Engineer: The site centres on a loop methionine, flanked by another methionine and a cysteine. The target is a META domain-containing protein from Xylanibacter caecicola, and the design is a 63-residue minibinder.

Target sequence: MKKFLTFIMASGFAVFMGSCGSSKSAAALSAIGGEWDVMEIDGSPVKVVEGQDAPFMGFDVAGKLVYGSAGCNRLTGGLNADAKTGKINFGALGSTRMMCHDMTNEDNMLRALGEITGYKIKADGTMTFGNDADKVLMVLKKRAK

Starting binder: GPTEEERDDFVDIYVEYIKKRESGDADEKELKELREKGIEYQDLFKKYGLLEEADELIEKRLQ

How do they meet?

Analyst: That methionine is the target's Met99, and binder residues Tyr14, Tyr17 and Ile39 gather around it. The binder's Tyr14, Gln42 and Arg35 hydrogen-bond to the target backbone at Arg97, Met99 and Cys100 respectively, while its Arg21 forms salt bridges with Glu106 and Asp107 on a target helix. All structures and outcomes here are computed predictions, not measurements. Each trial modifies the best design so far, called the template.

Engineer: What happens with Leu51 to Phe, in the binder's third helix?

Analyst: Computed binding stays about level, so the template is unchanged. Leucine only grazes target Met98, whereas the ring rests against it. Binder Lys46 also reaches Met98, and binder Asp55 pairs with target Arg97, but these additions bring no clear gain.

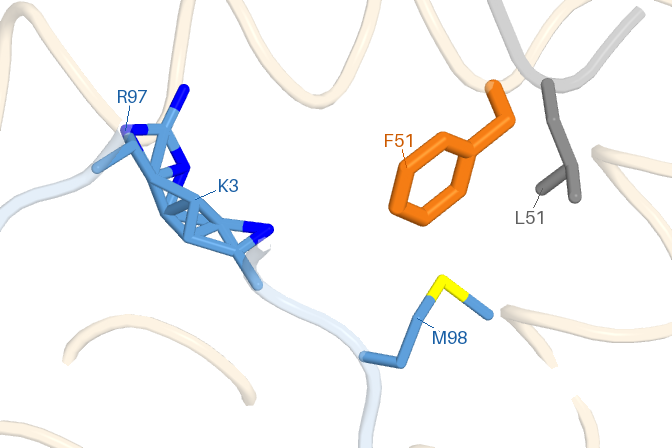
Leu51 to Phe, with the old side chain gray, the new one orange, and target Lys3, Arg97 and Met98 blue. Throughout, dashed lines are the polar contacts of just the one model drawn; a bond that most other predictions lack is treated as absent in the text.

Engineer: And Glu36 to Lys with Gly38 to Met, in the second helix?

Analyst: The modelled interaction gets much weaker, and the binder has no reliable placement. In the template, Glu36 lies at the edge of target His101 and Gly38 just brushes target Met99. Crowding by methionine or the charge reversal could be responsible.

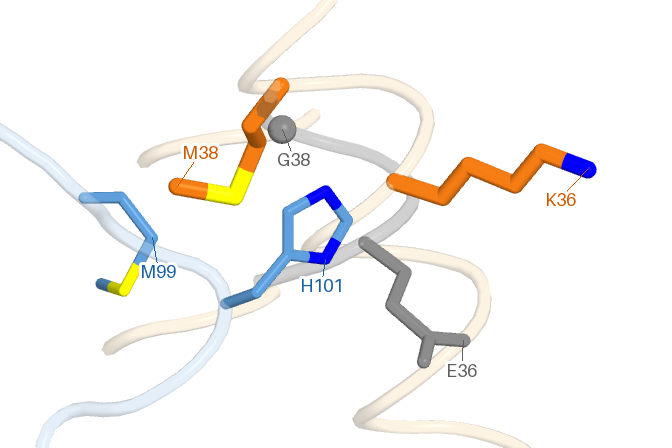
Gly38 to Met and Glu36 to Lys, with target Met99 and His101.

Engineer: In the same helix, what about Ile39 to Lys and Gln42 to Met?

Analyst: Computed binding goes down sharply, leaving no trustworthy arrangement to inspect. Ile39 normally lies along target Met99, Cys100 and His101, and Gln42 bonds to the Met99 backbone. Putting a charge in that patch and removing the bonding amide are both plausible costs.

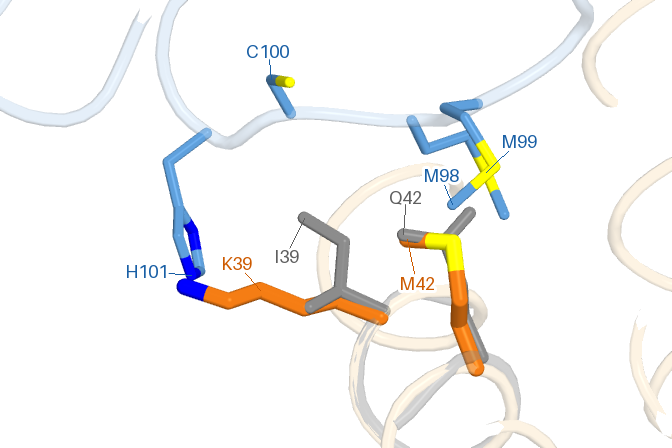
Gln42 to Met and Ile39 to Lys, laid onto the earlier design's pose, with target Met98, Met99, Cys100 and His101.

Engineer: How does Glu52 to Ala fare, in the third helix?

Analyst: It is predicted to be harmless, and it is not kept. Neither side chain holds a lasting contact with the target, which probably explains the indifference.

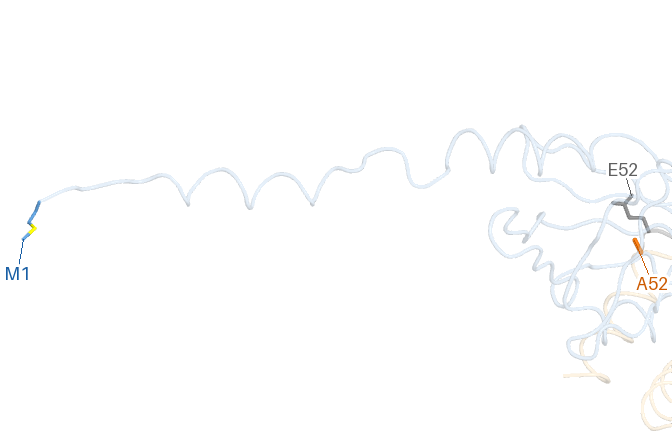
Glu52 to Ala, with target Met1.

Engineer: Suppose the swaps are Tyr14 to Phe in the first helix and Ile39 to Met in the second.

Analyst: The modelled interaction is about as strong as before, and the template stands. Phenylalanine loses the hydrogen bond to target Arg97 but lies against Arg97, Met98 and Met99. Methionine keeps isoleucine's partners, and binder Asp55 gains a salt bridge to Arg97. The lost bond seems either dispensable or compensated.

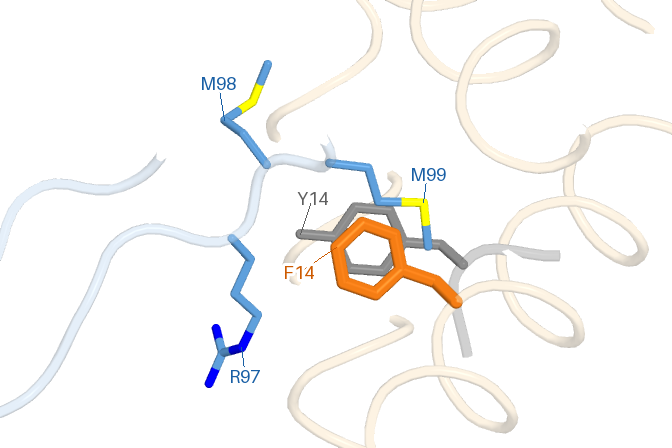
Tyr14 to Phe, with target Arg97, Met98 and Met99.

Engineer: What does Ile58 to Val do, in the third helix?

Analyst: Computed binding goes up, and Val58 enters the template. Valine is one carbon smaller, but neither residue touches the target consistently, so the contacts don't explain the gain.

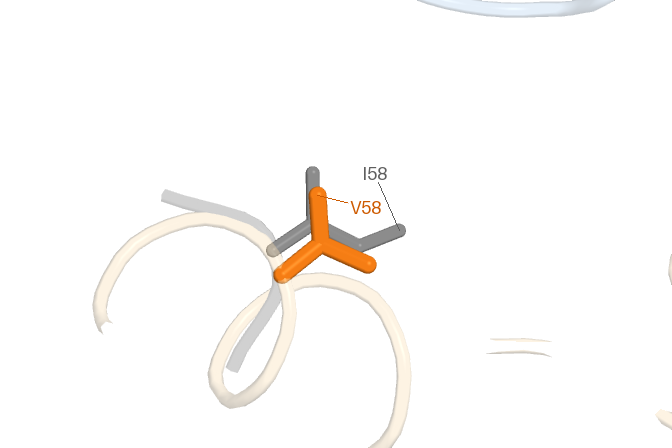
Ile58 to Val, with no target residue near enough to draw.

Engineer: And Phe10 to Trp with Tyr17 to Phe, both in the first helix?

Analyst: The pair is predicted to be very harmful. Position 10 loses its faint touch on target Met99, while position 17 still leans on it. The larger indole may fit poorly, or the tyrosine hydroxyl may matter, but this trial cannot separate the two.

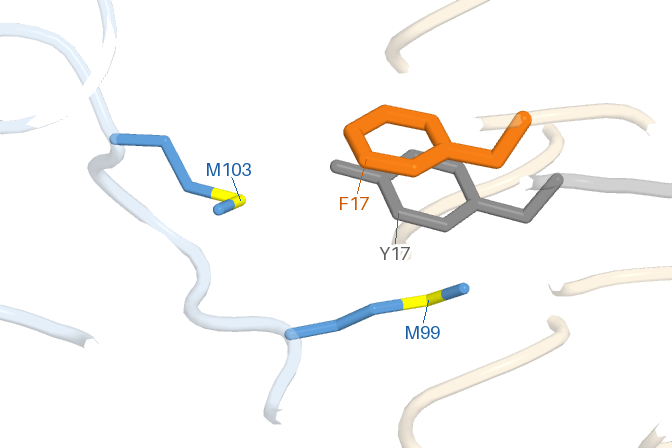
Tyr17 to Phe, with target Met99 and Met103.

Engineer: What comes of Tyr14 to Ile?

Analyst: The modelled interaction gets weaker. Isoleucine still meets target Met99 but gives up both packing and hydrogen bonding at Arg97, and binder Arg35 loses its bond to target Cys100. New contacts appear, from binder Tyr17 to target Asp107 and from binder Asp55 and Val58 to Arg97, without making up the difference. A short, branched side chain probably cannot span this stretch of loop.

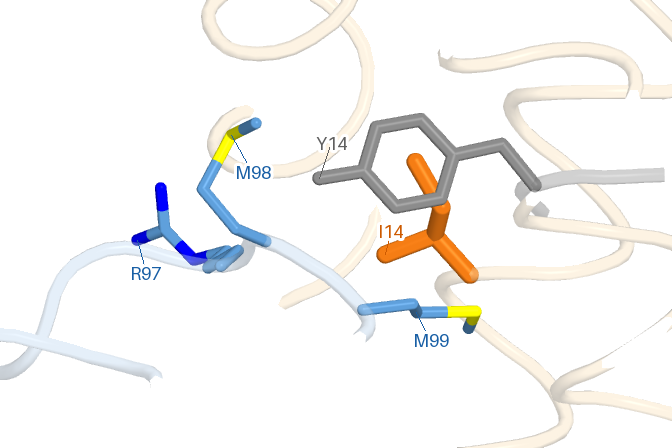
Tyr14 to Ile, with target Arg97, Met98 and Met99.

Engineer: What if Tyr14 to Ile comes with Arg21 to Gln, further along that helix?

Analyst: Computed binding again goes down relative to the template. Ile14 hardly reaches target Met99, and neutral Gln21 trades the salt bridges to target Glu106 and Asp107 for a glancing contact with Asp107. Binder Asp55 does pair with target Arg97. Since Ile14 is unfavorable alone, glutamine's share is unclear.

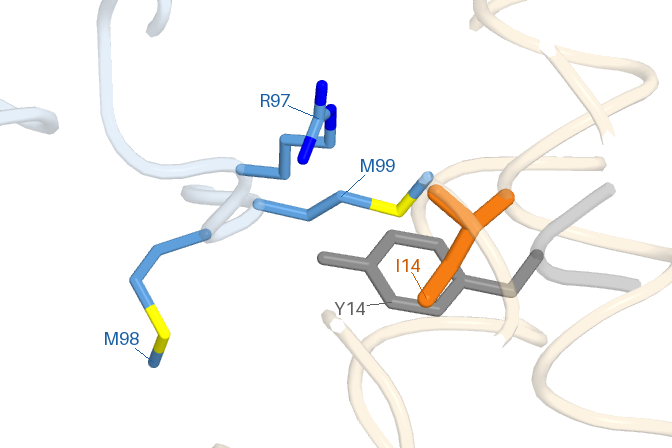
Tyr14 to Ile, shown beside target Arg97, Met98 and Met99.

Engineer: How about Tyr17 to Lys in the first helix and Arg35 to Met in the second?

Analyst: Together they are predicted to be severely harmful, and the binder's position becomes uncertain. The swaps remove the ring that covers target Met99 and the guanidinium of an arginine that bonds to the Cys100 backbone and rests on Met103. Either loss could loosen the hold on the loop.

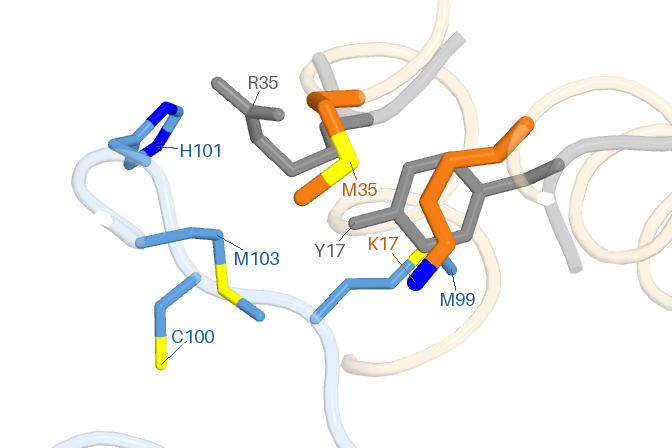
Arg35 to Met and Tyr17 to Lys, with target Met99, Cys100, His101 and Met103.

Engineer: What is the outcome for Gly38 to Leu?

Analyst: Computed binding drops a long way. Leucine presses on target Met99, and binder Asp55 and Val58 meet target Arg97. However, binder Arg21 loses its bridge to Glu106, and binder Arg35 its bond to Cys100. Glycine likely leaves room for Met99, so added bulk displaces the neighbouring contacts. That would also fit the earlier trial with methionine here.

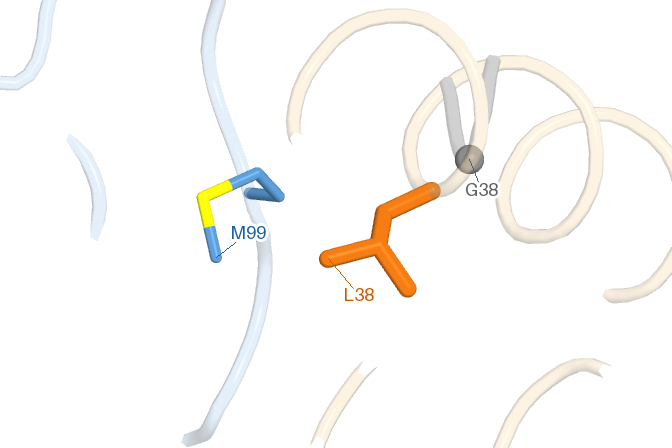
Gly38 to Leu, with target Met99.

Engineer: And Ile18 to Val in the first helix, with Ile39 to Leu in the second?

Analyst: The modelled interaction gets far weaker. Position 18 still skims target Arg97, and Leu39 still lies along target Met99, Cys100 and His101. The contacts don't account for the loss or show which swap causes it.

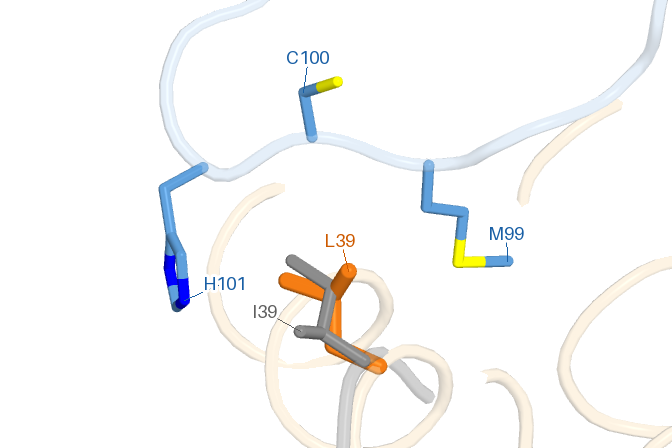
Ile39 to Leu, with target Met99, Cys100 and His101.

Engineer: What about Tyr14 to Arg, together with Asp27 to Ser in a binder loop?

Analyst: The combination is predicted to be helpful, and both swaps join Val58 in the template. Arg14 keeps the bond to the target's Arg97 backbone and the packing on Met99, while position 27 has no stable target contact before or after. Binder Glu22 gains a salt bridge to Arg97, though binder Glu28 comes near the like-charged target Asp107. Arginine's long stem and donor tip plausibly suit the loop, but neither swap is tested alone.

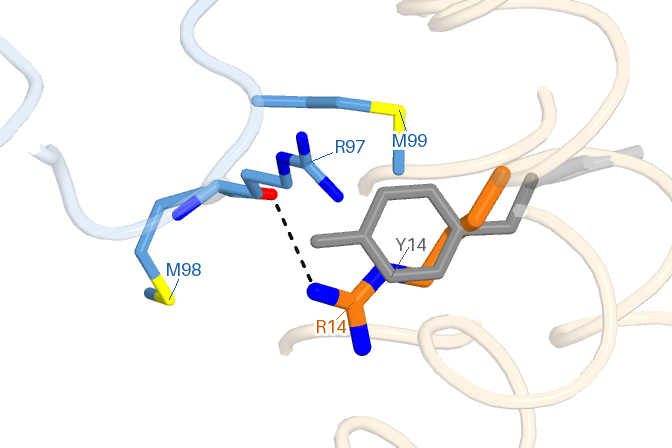
Tyr14 to Arg, with target Arg97, Met98 and Met99.

Engineer: On that template, what does Arg21 to Asn do?

Analyst: Computed binding falls steeply. Short, neutral asparagine scarcely reaches target Asp107, and the salt bridges to it and Glu106 vanish. Binder Glu28 no longer sits near Asp107, but that relief appears small beside the lost charge pairing.

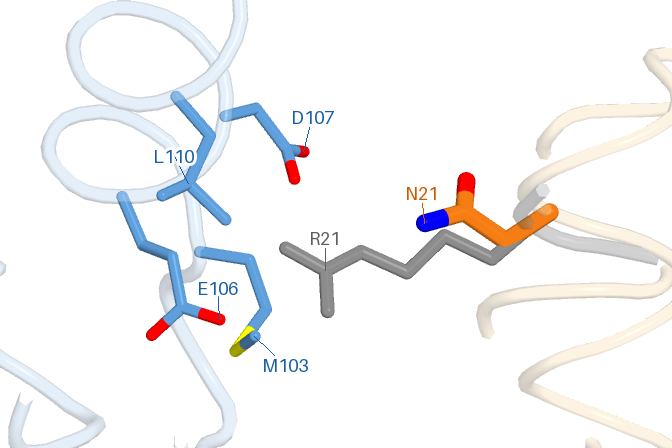
Arg21 to Asn, with target Met103, Glu106, Asp107 and Leu110.

Engineer: And Gln42 to Phe, in the second helix?

Analyst: This swap is predicted to be strongly harmful. Glutamine lies against target Met98 and Met99 and bonds to the Met99 backbone, whereas the ring contacts Met99, Cys100 and His101 and cannot make that bond. Binder Tyr17 and Arg35 come off Met99 as Phe10 moves onto it. Tyr17 now bonds to target Asp107, and binder Glu28 leaves Asp107 to pair with target Arg111. The amide may be what keeps the binder aligned on the loop.

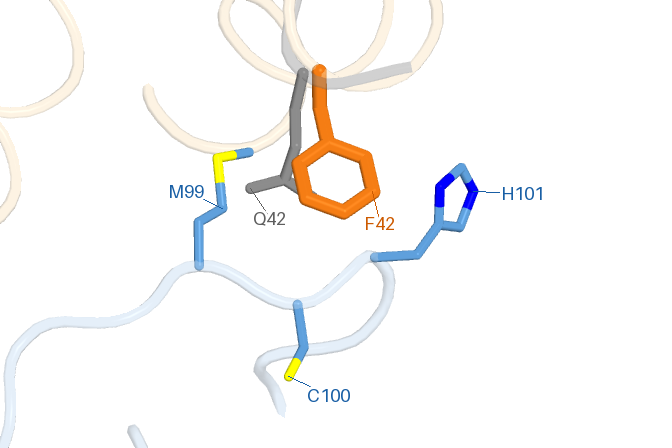
Gln42 to Phe, with the old binder laid onto the new pose, beside target Met99, Cys100 and His101.

Engineer: How does Gly1 to Met fare, at the binder's N-terminus?

Analyst: Computed binding is essentially unchanged, so glycine stays. Neither residue settles against the target from this end of the chain.

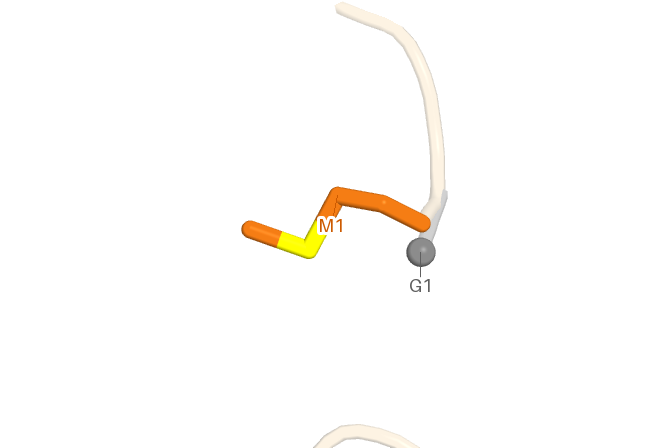
Gly1 to Met, with no target residue close enough to show.

Engineer: What happens with Arg14 to Lys, in the first helix?

Analyst: The modelled interaction gets stronger, and Lys14 is carried forward. It retains the backbone bond to target Arg97 and the contact with Met99, and adds packing against Arg97. Its slimmer tip may let the carbon chain lie closer to the loop.

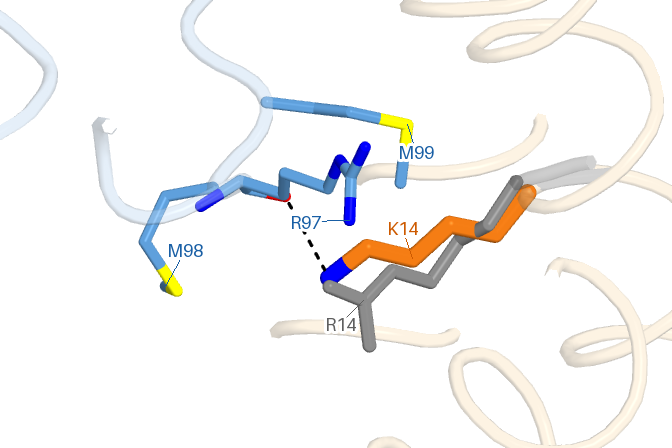
Arg14 to Lys, with target Arg97, Met98 and Met99.

Engineer: Which design comes out best overall?

Analyst: The one carrying Tyr14 to Lys, Asp27 to Ser and Ile58 to Val. Its computed binding is far above the start, and its interface is predicted with confidence.

Final binder: GPTEEERDDFVDIKVEYIKKRESGDASEKELKELREKGIEYQDLFKKYGLLEEADELVEKRLQ

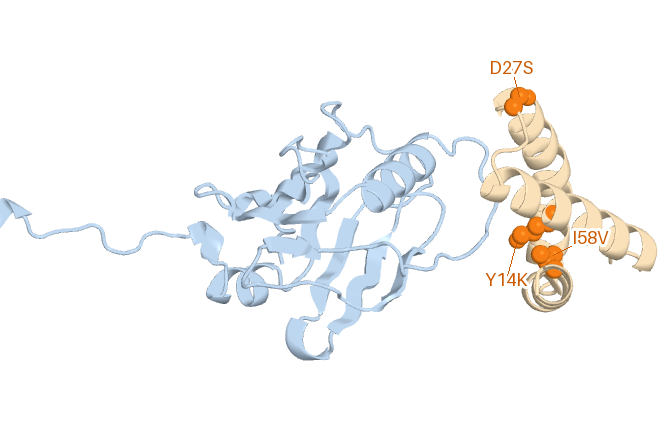
The whole final complex, with the target pale blue, the binder pale orange, and side chains that differ from the start as orange spheres.

Engineer: So what does this target want from a binder?

Analyst: The predictions favor enclosing target Met99 while hydrogen-bonding to the backbone around it. On the binder, Tyr17 and Ile39 supply packing, Arg35 and Gln42 supply both packing and backbone bonds, and Gly38 appears to leave the necessary space. Position 14 does best with lysine's long chain and donor tip, although aromatic rings are workable. Around that core, the favored design matches charges, with binder Arg21 facing target Glu106 and Asp107, and binder Glu22 and Glu59 facing target Arg97.

The predictions disfavor bulk at binder position 38, isoleucine at 14, a short neutral residue at 21 and a ring in place of the amide at 42. Swaps at 17, 35 and 39 call for caution, though they are only seen in pairs and methionine at 39 is tolerated in one. Extra hydrophobic contact is not expected to help when it costs the backbone bonds or salt bridges.